Student: How does this starting nanobody sit on its target, the human tyrosine phosphatase PTPN20?

Target: IMQEFMALELKNLPGEFNSGNQPSNREKNRYRDILPYDSTRVPLGKSKDYINASYIRIVNCGEEYFYIATQGPLLSTIDDFWQMVLENNSNVIAMITREIEGGIIKCYHYWPISLKKPLELKHFRVFLENYQILQYFIIRMFQVVEKSTGTSHSVKQLQFTKWPDHGTPASADSFIKYIRYARKSHLTGPMVVHCSAGIGRTGVFLCVDVVFCAIVKNCSFNIMDIVAQMREQRSGMVQTKEQYHFCYDIVLEV

Starting design: QVQLQESGGGLVQPGGSLRLSCAASGFTFSDYAMSWVRQAPGEGREWVSSISSSGGSTYYADSVKGRFTIARDNVKNTLYLLMDSLKSDDTAVYYCAKEGLHLSYGDYSPLEGYFDYWGQGTQVTVSS

The two are predicted to dock like this:
């Protein structure tokens, strides 16, 4: 396991970060050194505007699994985040962080606070229709209304609330249940998955989701290959050796 | 130039109350989350409370929940900490801290690296 992770760390990957490094886009990045590759970044609208987000396509046993891996939205990028979700027809958002952890803000509160007052965006209005607080994650149902057409889009957000600031969860069971629920909730478009930077916890989620799908189909899988594919499309996916080891730990629990 | 100036500290008996203020200048205050961080003698810095840029979300360390209230006035560019039911363990220098822009992912652990500007601090002493 450690030798595999070290091999992934040493691999030189070609790729450019020109869009994320443009001066006009620096304020759109939560972290100045965590950027999407130009070739796989998610464009916004016809002008292909910038958001810190990457398309991830993982192939295993002839099946393709499609995700958007992204950072936790900033105040200045909330409109862009919802535009990305809707332009890609995503119905599931997996949020693998609390808003603040250990005094460090990991993600801005990008959804409506209450059932009474919608979040007003430039082109959309976001309503919180209901929510359910479970032991390890919160389910939020949103209706997003396009102001110009009145057309409505349903989006389910699943916030995992029990990931520690450092390391991995002591119990894999809660995270397993979370991932399975997210997969069962998926109907359209890529799953949008984020933590703070969109590489660590997000990478673990994507890896384990692909493995679970392979097990259900009685199909082979290779964790090193899955992580290698992710890293080709967003730099640094599955950030630490502890997170990499956790991917194996979860699989053994199933 | 960014400046953060705390005030309102002092000597108070256990169970008492204080209101800390932090006057901010040199940046667009309403664009940034703000925090209170404290440092007891001989200890490391301990995060106390944070408030989102709009004031819509507030966060507290477990040690102060239910006793402290963070607030901000984006018109006056001022951050506040209302401290009730003070204990001797609350004795510390209290700092106002501004969230950093253009953070490096690996660099802001420990806590001190996350904030790009700090005030000089105001002393709070709780003793009988």
């Amino acid at each position: 396991i450690m030798q595999e992770f070290m091999a992934l760390e040493l691999k030189n990957l070609p790729g450019e970060f020109n869009s994320g490094n443009q001066p006009s886009n620096r304020e759109k990045n939560r972290y100045r050194d965590i950027l999407p590759y130009d070739s796989t970044r998610v464009p916004l609208g016809k002008s292909k505007d910038y958001i810190n987000a990457s398309y991830i396509r993982i192939v295993n046993c002839g099946e393709e699994y499609f995700y958007i891996a992204t950072q936790g939205p900033l105040l200045s990028t909330i409109d862009d985040f919802w535009q990305m979700v809707l332009e890609n027809n995503s119905n599931v958002i997996a949020m693998i962080t609390r808003e603040i952890e250990g005094g460090i803000i990991k993600c801005y509160h990008y959804w409506p606070i209450s059932l009474k007052k919608p979040l007003e965006l430039k082109h959309f209005r976001v309503f919180l229709e209901n929510y359910q607080i479970l032991q390890y994650f919160i389910i939020r149902m949103f209706q997003v209304v396009e102001k110009s057409t009145g057309t409505s889009h349903s989006v389910k957000q699943l916030q995992f609330t029990k990931w520690p600031d450092h390391g991995t969860p002591a119990s894999a069971d809660s995270f397993i249940k979370y991932i399975r629920y997210a997969r069962k909730s998926h109907l359209t478009g890529p799953m949008v998955v984020h933590c703070s930077a969109g590489i660590g916890r997000t990478g673990v989620f994507l890896c384990v989701d692909v493995v679970f799908c392979a097990i259900v189909k009685n199909c082979s899988f290779n964790i090193m290959d899955i992580v290698a594919q992710m890293r080709e499309q967003r730099s640094g996916m599955v950030q630490t050796k502890e997170q990499y080891h956790f991917c194996y730990d979860i699989v053994l629990e199933v | 130039q960014v400046q953060l100036q705390e005030s309102g500290g002092g000597l108070v008996q256990p169970g008492g109350s204080l209101r800390l203020s932090c006057a901010a200048s040199g940046f667009t205050f309403s664009d940034y989350a703000m925090s209170w961080v404290r440092q007891a003698p001989g200890e490391g810095r301990e995060w106390v409370s944070s408030i989102s840029s709009s004031g819509g979300s507030t966060y507290y360390a477990d040690s102060v929940k239910g006793r402290f209230t963070i607030a901000r006035d984006n018109v006056k560019n001022t951050l506040y900490l209302l401290m009730d039911s003070l204990k001797s363990d609350d004795t510390a220098v209290y700092y106002c801290a501004k969230e950093g822009l253009h953070l490096s992912y690996g660099d802001y652990s420990p806590l001190e690296g996350y904030f790009d500007y700090w005030g000089q601090g105001t002393q709070v002493t709780v003793s009988s």

Tutor: Every structure and outcome here comes from comparing computed predictions, with nothing measured. Numbering is sequential along each chain, not an antibody scheme.

The binder's CDR3 loop dominates. Its Tyr105 nestles among target Tyr31, Ile34, Ala197, Ile199 and Gln239, while its residues 102 to 104 run along target Tyr31, Arg32 and Asp33. Binder Trp47, Tyr59, Tyr108, Leu111 and Tyr114 cover a second target loop, from Glu99 to Ile105.

Student: Do the CDR3 replacements p.His102Thr and p.Ser104Glu hurt or help binding?

Tutor: They hurt predicted binding. Binder His102 rests on target Arg26, and binder Ser104 hydrogen-bonds to target Asp33. With both replaced, no reliable pose emerges, so the new contacts are unknown.

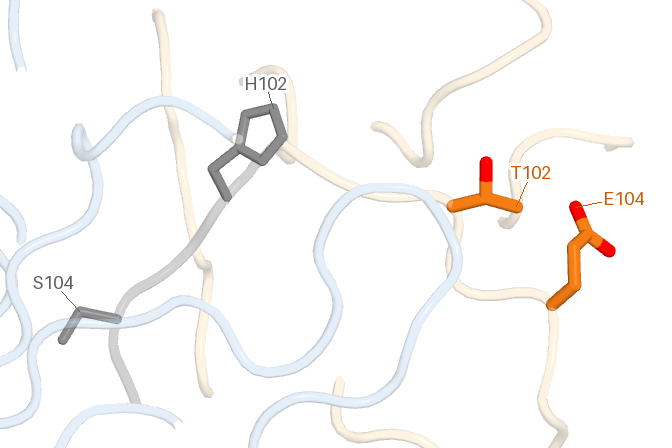
Replacements p.His102Thr and p.Ser104Glu are overlaid, old side chains gray and new ones orange, with no target residue (blue elsewhere) near enough to draw. Dashes in these pictures mark polar contacts in a single prediction; the discussion ignores those that don't recur across predictions.

Student: Does p.Ser104Glu alone bind less well than the starting design?

Tutor: Yes, probably less well, by prediction. Swapping a hydroxyl for a negative charge beside target Asp33 may be unfavorable in this setting, but the pose is too uncertain to confirm that.

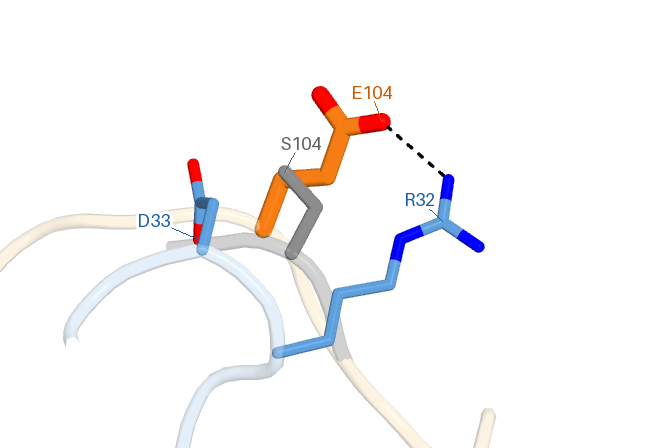
Replacement p.Ser104Glu is shown with target Arg32 and Asp33.

Student: After p.Leu103Ile with p.Ser104Glu, does binding go down?

Tutor: Yes, predicted binding goes down, so the start remains the current lead. Binder Leu103 lies against target Tyr31 and pairs its backbone with target Arg32. The variant cannot be placed reliably, and isoleucine's own effect is unclear.

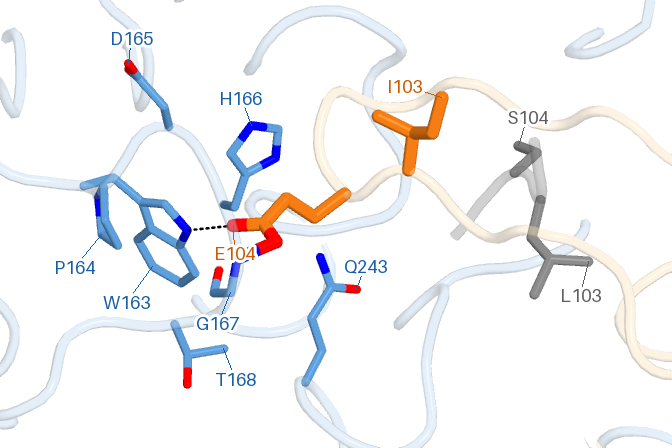
Replacements p.Leu103Ile and p.Ser104Glu are overlaid in the new pose near target Trp163, Asp165 and His166.

Student: Does combining p.Ser57Tyr, p.Leu101Pro, p.His102Thr, p.Leu103Phe and p.Ser104Glu improve binding?

Tutor: Yes, modelled binding improves greatly, and this becomes the current lead. In CDR2, Ser57 only grazes the target, whereas Tyr57 reaches target Leu75, Tyr108 and His109 and hydrogen-bonds to the His109 backbone.

The pose shifts, and binder Glu104 forms a salt bridge with target Arg32. Binder Phe103 keeps leucine's contacts, Thr102 contributes little contact, and Pro101 makes none that lasts. The new aromatic patch plausibly helps, but no replacement is isolated.

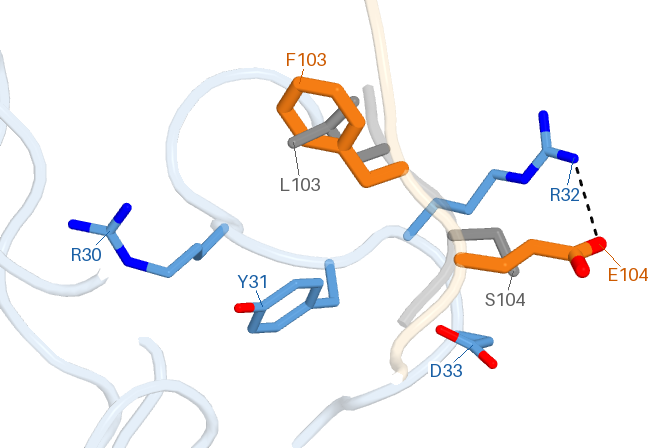
Replacements p.Leu103Phe and p.Ser104Glu appear beside target Arg30 through Asp33.

Student: Do the reversions p.Tyr57Ser, p.Pro101Leu and p.Thr102His hurt or help?

Tutor: They hurt predicted binding badly, leaving no dependable pose. Serine is too small to cover target Leu75, Tyr108 and His109 as tyrosine does, which may matter, though the other reversions could contribute.

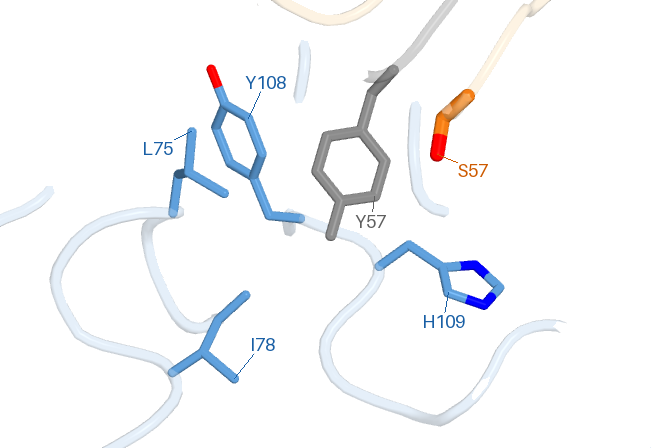
Replacement p.Tyr57Ser is shown with target Leu75, Ile78, Tyr108 and His109.

Student: Does the variant with p.Ala61Glu and p.Thr102His bind less well than the current lead?

Tutor: No, it is predicted to bind about as well, and is not kept. Framework position 61 has no lasting contact either way. Binder His102 gains hydrogen bonds to the backbones of target Arg26 and Asn29, while binder Leu111 leaves target Gly103. Added hydrogen bonds need not bring a net gain.

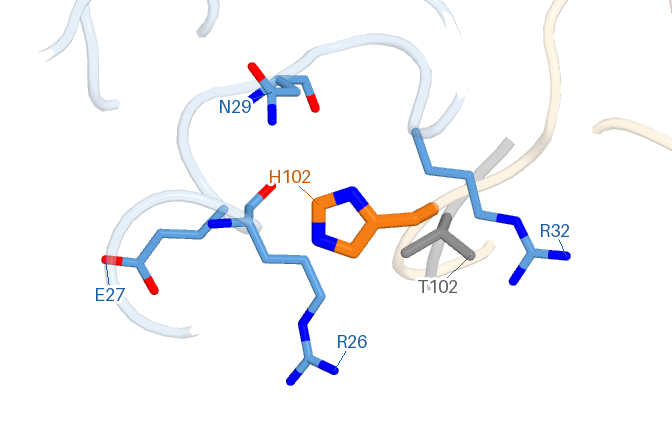
Replacement p.Thr102His appears with target Arg26, Glu27, Asn29 and Arg32.

Student: After p.Thr102His, p.Phe103Leu and p.Asp107Glu, does binding go down?

Tutor: Yes, computed binding drops steeply, with no trustworthy pose. In the current lead, CDR3's Asp107 just brushes target Asp165, Gln239 and Gln243. Glutamate's longer reach might fit poorly there, but this round cannot separate the three changes.

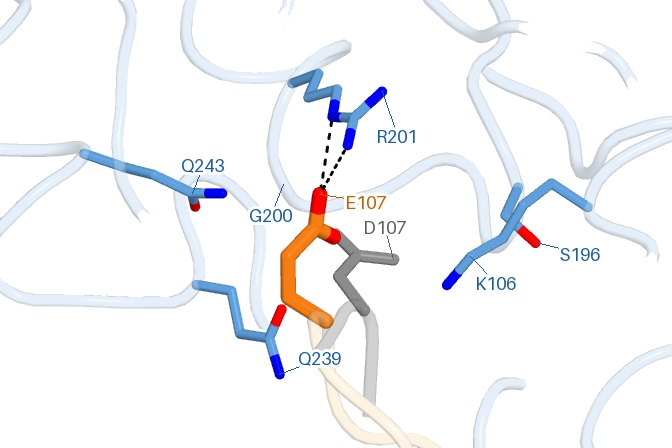
Replacement p.Asp107Glu is shown near target Lys106, Arg201, Gln239 and Gln243.

Student: Does the version with p.Tyr105Thr and p.Leu111Asn have improved binding?

Tutor: No, expected binding declines sharply, and the pose becomes uncertain. Binder Tyr105 fills the largely hydrophobic pocket around target Ile34 and Ile199, and binder Leu111 covers target Gly103. Small or polar substitutes probably give up that packing.

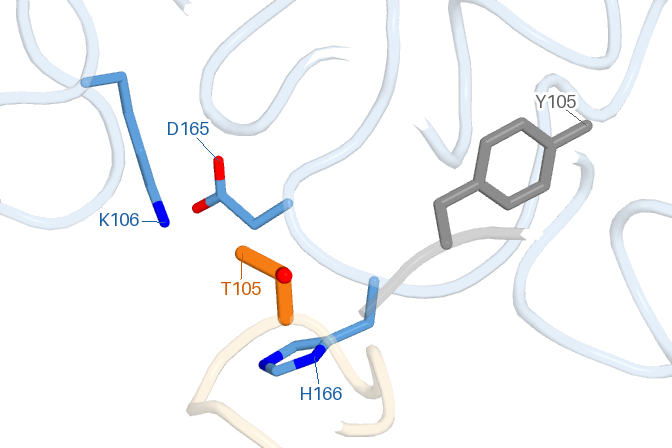
Replacement p.Tyr105Thr is overlaid in the new pose near target Lys106, Asp165 and His166.

Student: Do p.Asp31Arg and p.Phe103Leu hurt or help?

Tutor: Neither, by prediction, so the current lead stands. In CDR1, Arg31 merely skims target Glu27. Binder Leu103 keeps phenylalanine's contact with target Tyr31 and its backbone bond to target Arg32, suggesting that a ring is unnecessary here.

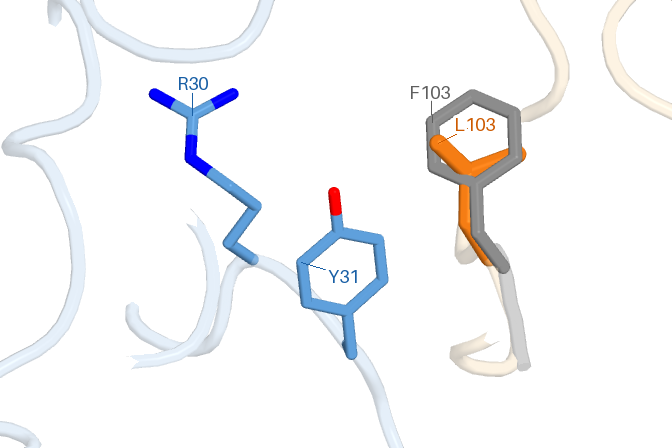
Replacement p.Phe103Leu appears beside target Arg30 and Tyr31.

Student: Does the p.Pro101Ser variant bind less well?

Tutor: No, it is predicted to bind better, and becomes the current lead. Neither residue holds a contact with the target, so contacts do not explain this. Removing proline's backbone constraint may let CDR3 settle more comfortably.

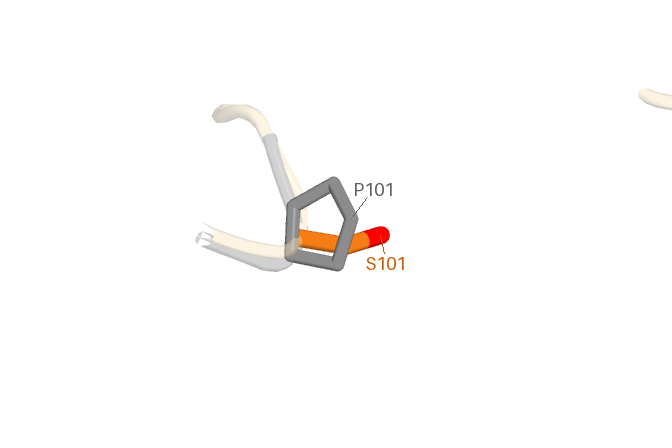
Replacement p.Pro101Ser is shown with no target residue close enough to draw.

Student: After p.Thr102His, p.Phe103Leu and p.Asp107Ser, does binding go down?

Tutor: No, predicted binding goes up slightly, and all three carry forward. Binder His102 sits more fully against target Arg32, binder Leu103 preserves the existing contacts, and Ser107 has no steady partner. Binder Tyr59 also gains a hydrogen bond to target Glu99. The contrast with the earlier Glu107 combination suggests that position 107 matters, although position 101 differs too.

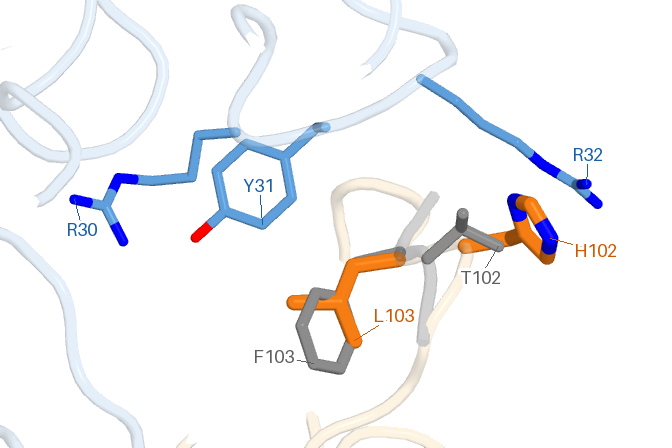
Replacements p.Phe103Leu and p.Thr102His appear with target Arg30, Tyr31 and Arg32.

Student: Compared with the current lead, do p.Asp31Arg, p.Ala61Glu and p.Gly106Asp improve binding?

Tutor: No, modelled binding probably declines. Binder positions 31 and 61 make no stable contact. In CDR3, Asp106 puts a negative charge near target Asp33 where glycine has none, so repulsion is a reasonable suspicion.

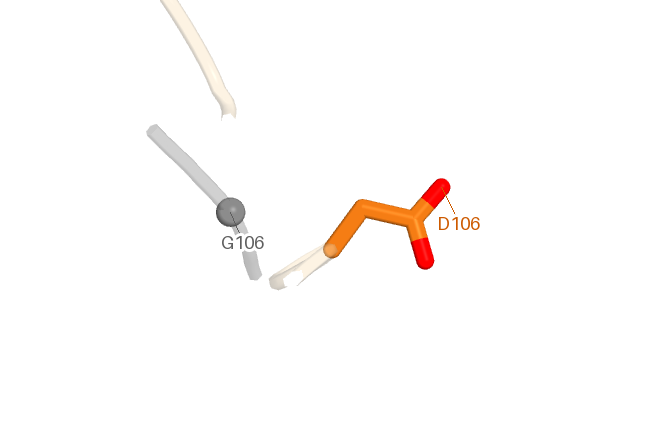
Replacement p.Gly106Asp is shown without any target residue in drawing range.

Student: Do p.His102Gln, p.Tyr105Leu and p.Tyr108Ile hurt or help?

Tutor: Neither: predicted binding is about level, and they are not kept. Binder Gln102 hydrogen-bonds to target Arg32, and binder position 108 trades target Ile104 for target Tyr31. Binder Leu105 occupies tyrosine's pocket without the hydrogen bond to target Gln239, and binder Tyr59 loses its bond to target Glu99. Hydrophobic filling may be the pocket's main requirement, though the changes could offset one another.

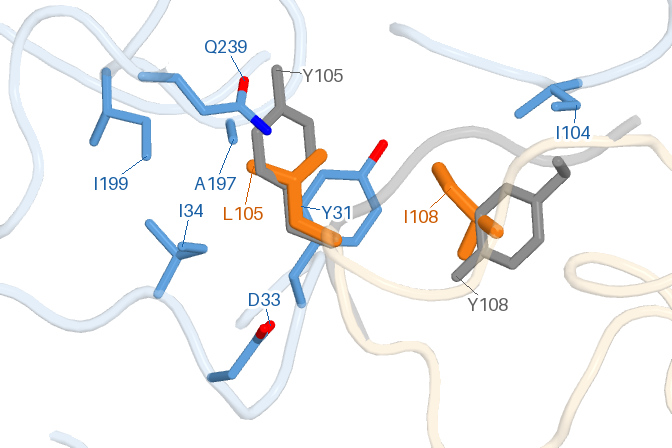
Replacements p.Tyr105Leu and p.Tyr108Ile appear among target Tyr31, Ile34, Ile104, Ile199 and Gln239.

Student: Does the variant with p.Ser53Tyr, p.Gly106Ala and p.Ser107Glu bind less well?

Tutor: Yes, far less well in the prediction, despite new contacts. In CDR2, Tyr53 leans on target Leu75, which serine hardly reaches, and hydrogen-bonds to the backbone of target Ser76. Binder Glu107 forms a salt bridge with target Arg201, while binder Ala106 finds no partner. However, binder Tyr57 loses target Tyr108, so the added bulk may disturb an existing fit.

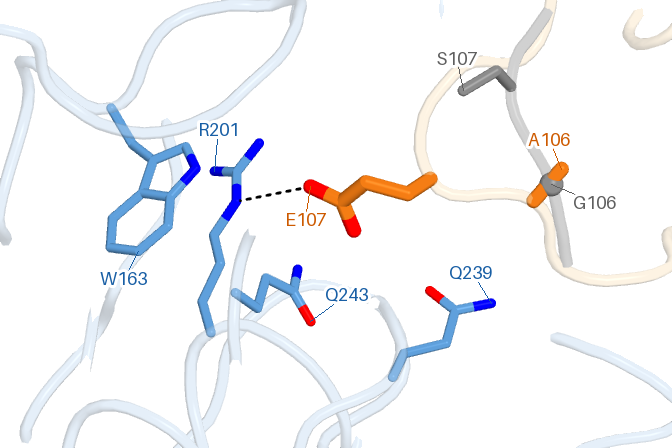
Replacements p.Ser107Glu and p.Gly106Ala are overlaid in the new pose with target Trp163, Arg201, Gln239 and Gln243.

Student: After p.Ser53Tyr, p.Ser101Leu and p.Ser107Asp, does binding go down?

Tutor: Yes, expected binding falls a long way. Binder Tyr53 again meets target Leu75, while binder Tyr57 gains target Ile113 but loses target Leu75 and Tyr108. Binder Ser52 also loses target Tyr108. The two binder tyrosines may compete for one patch, though binder Leu101 and Asp107 could matter without lasting contacts.

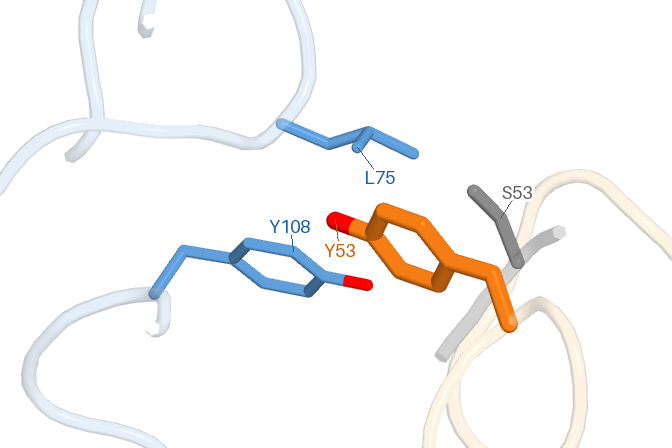
Replacement p.Ser53Tyr is shown with target Leu75 and Tyr108.

Student: Which design is best overall?

Tutor: The one carrying p.Ser57Tyr, p.Leu101Ser, p.Ser104Glu and p.Asp107Ser, with His102 and Leu103 back as they begin. Its interface is confidently modelled, and its predicted binding is far better than the start's.

Final design: QVQLQESGGGLVQPGGSLRLSCAASGFTFSDYAMSWVRQAPGEGREWVSSISSSGGYTYYADSVKGRFTIARDNVKNTLYLLMDSLKSDDTAVYYCAKEGSHLEYGSYSPLEGYFDYWGQGTQVTVSS

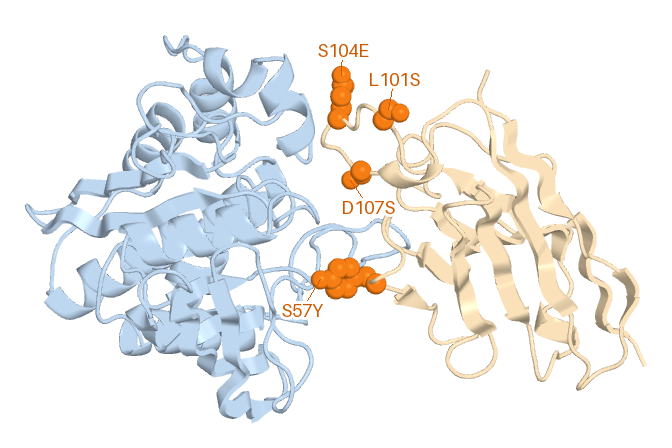
The final complex shows the target in pale blue and the binder in pale orange, with side chains that differ from the start as orange spheres.

Student: What does this target want from a binder?

Tutor: The predictions favor a sizeable hydrophobic side chain at binder position 105, tyrosine or apparently leucine, in the pocket around target Ile34 and Ile199. Binder position 103 accepts leucine or phenylalanine against target Tyr31, its backbone paired with target Arg32. Binder Trp47, Tyr59, Tyr108, Leu111 and Tyr114 supply aromatic and hydrophobic cover for the target's Glu99 to Ile105 loop.

The favored designs also lay binder Tyr57 across target Leu75, Tyr108 and His109. Binder Glu104 pairs with target Arg32 in those designs, although alone it is probably a setback. Serine is preferred to proline at binder position 101, and position 102 tolerates several polar residues.

On the binder, the predictions lean against tyrosine at 53, aspartate at 106, glutamate at 107, and threonine at 105 together with asparagine at 111. Each of those cautions is inferred from replacements made in combination.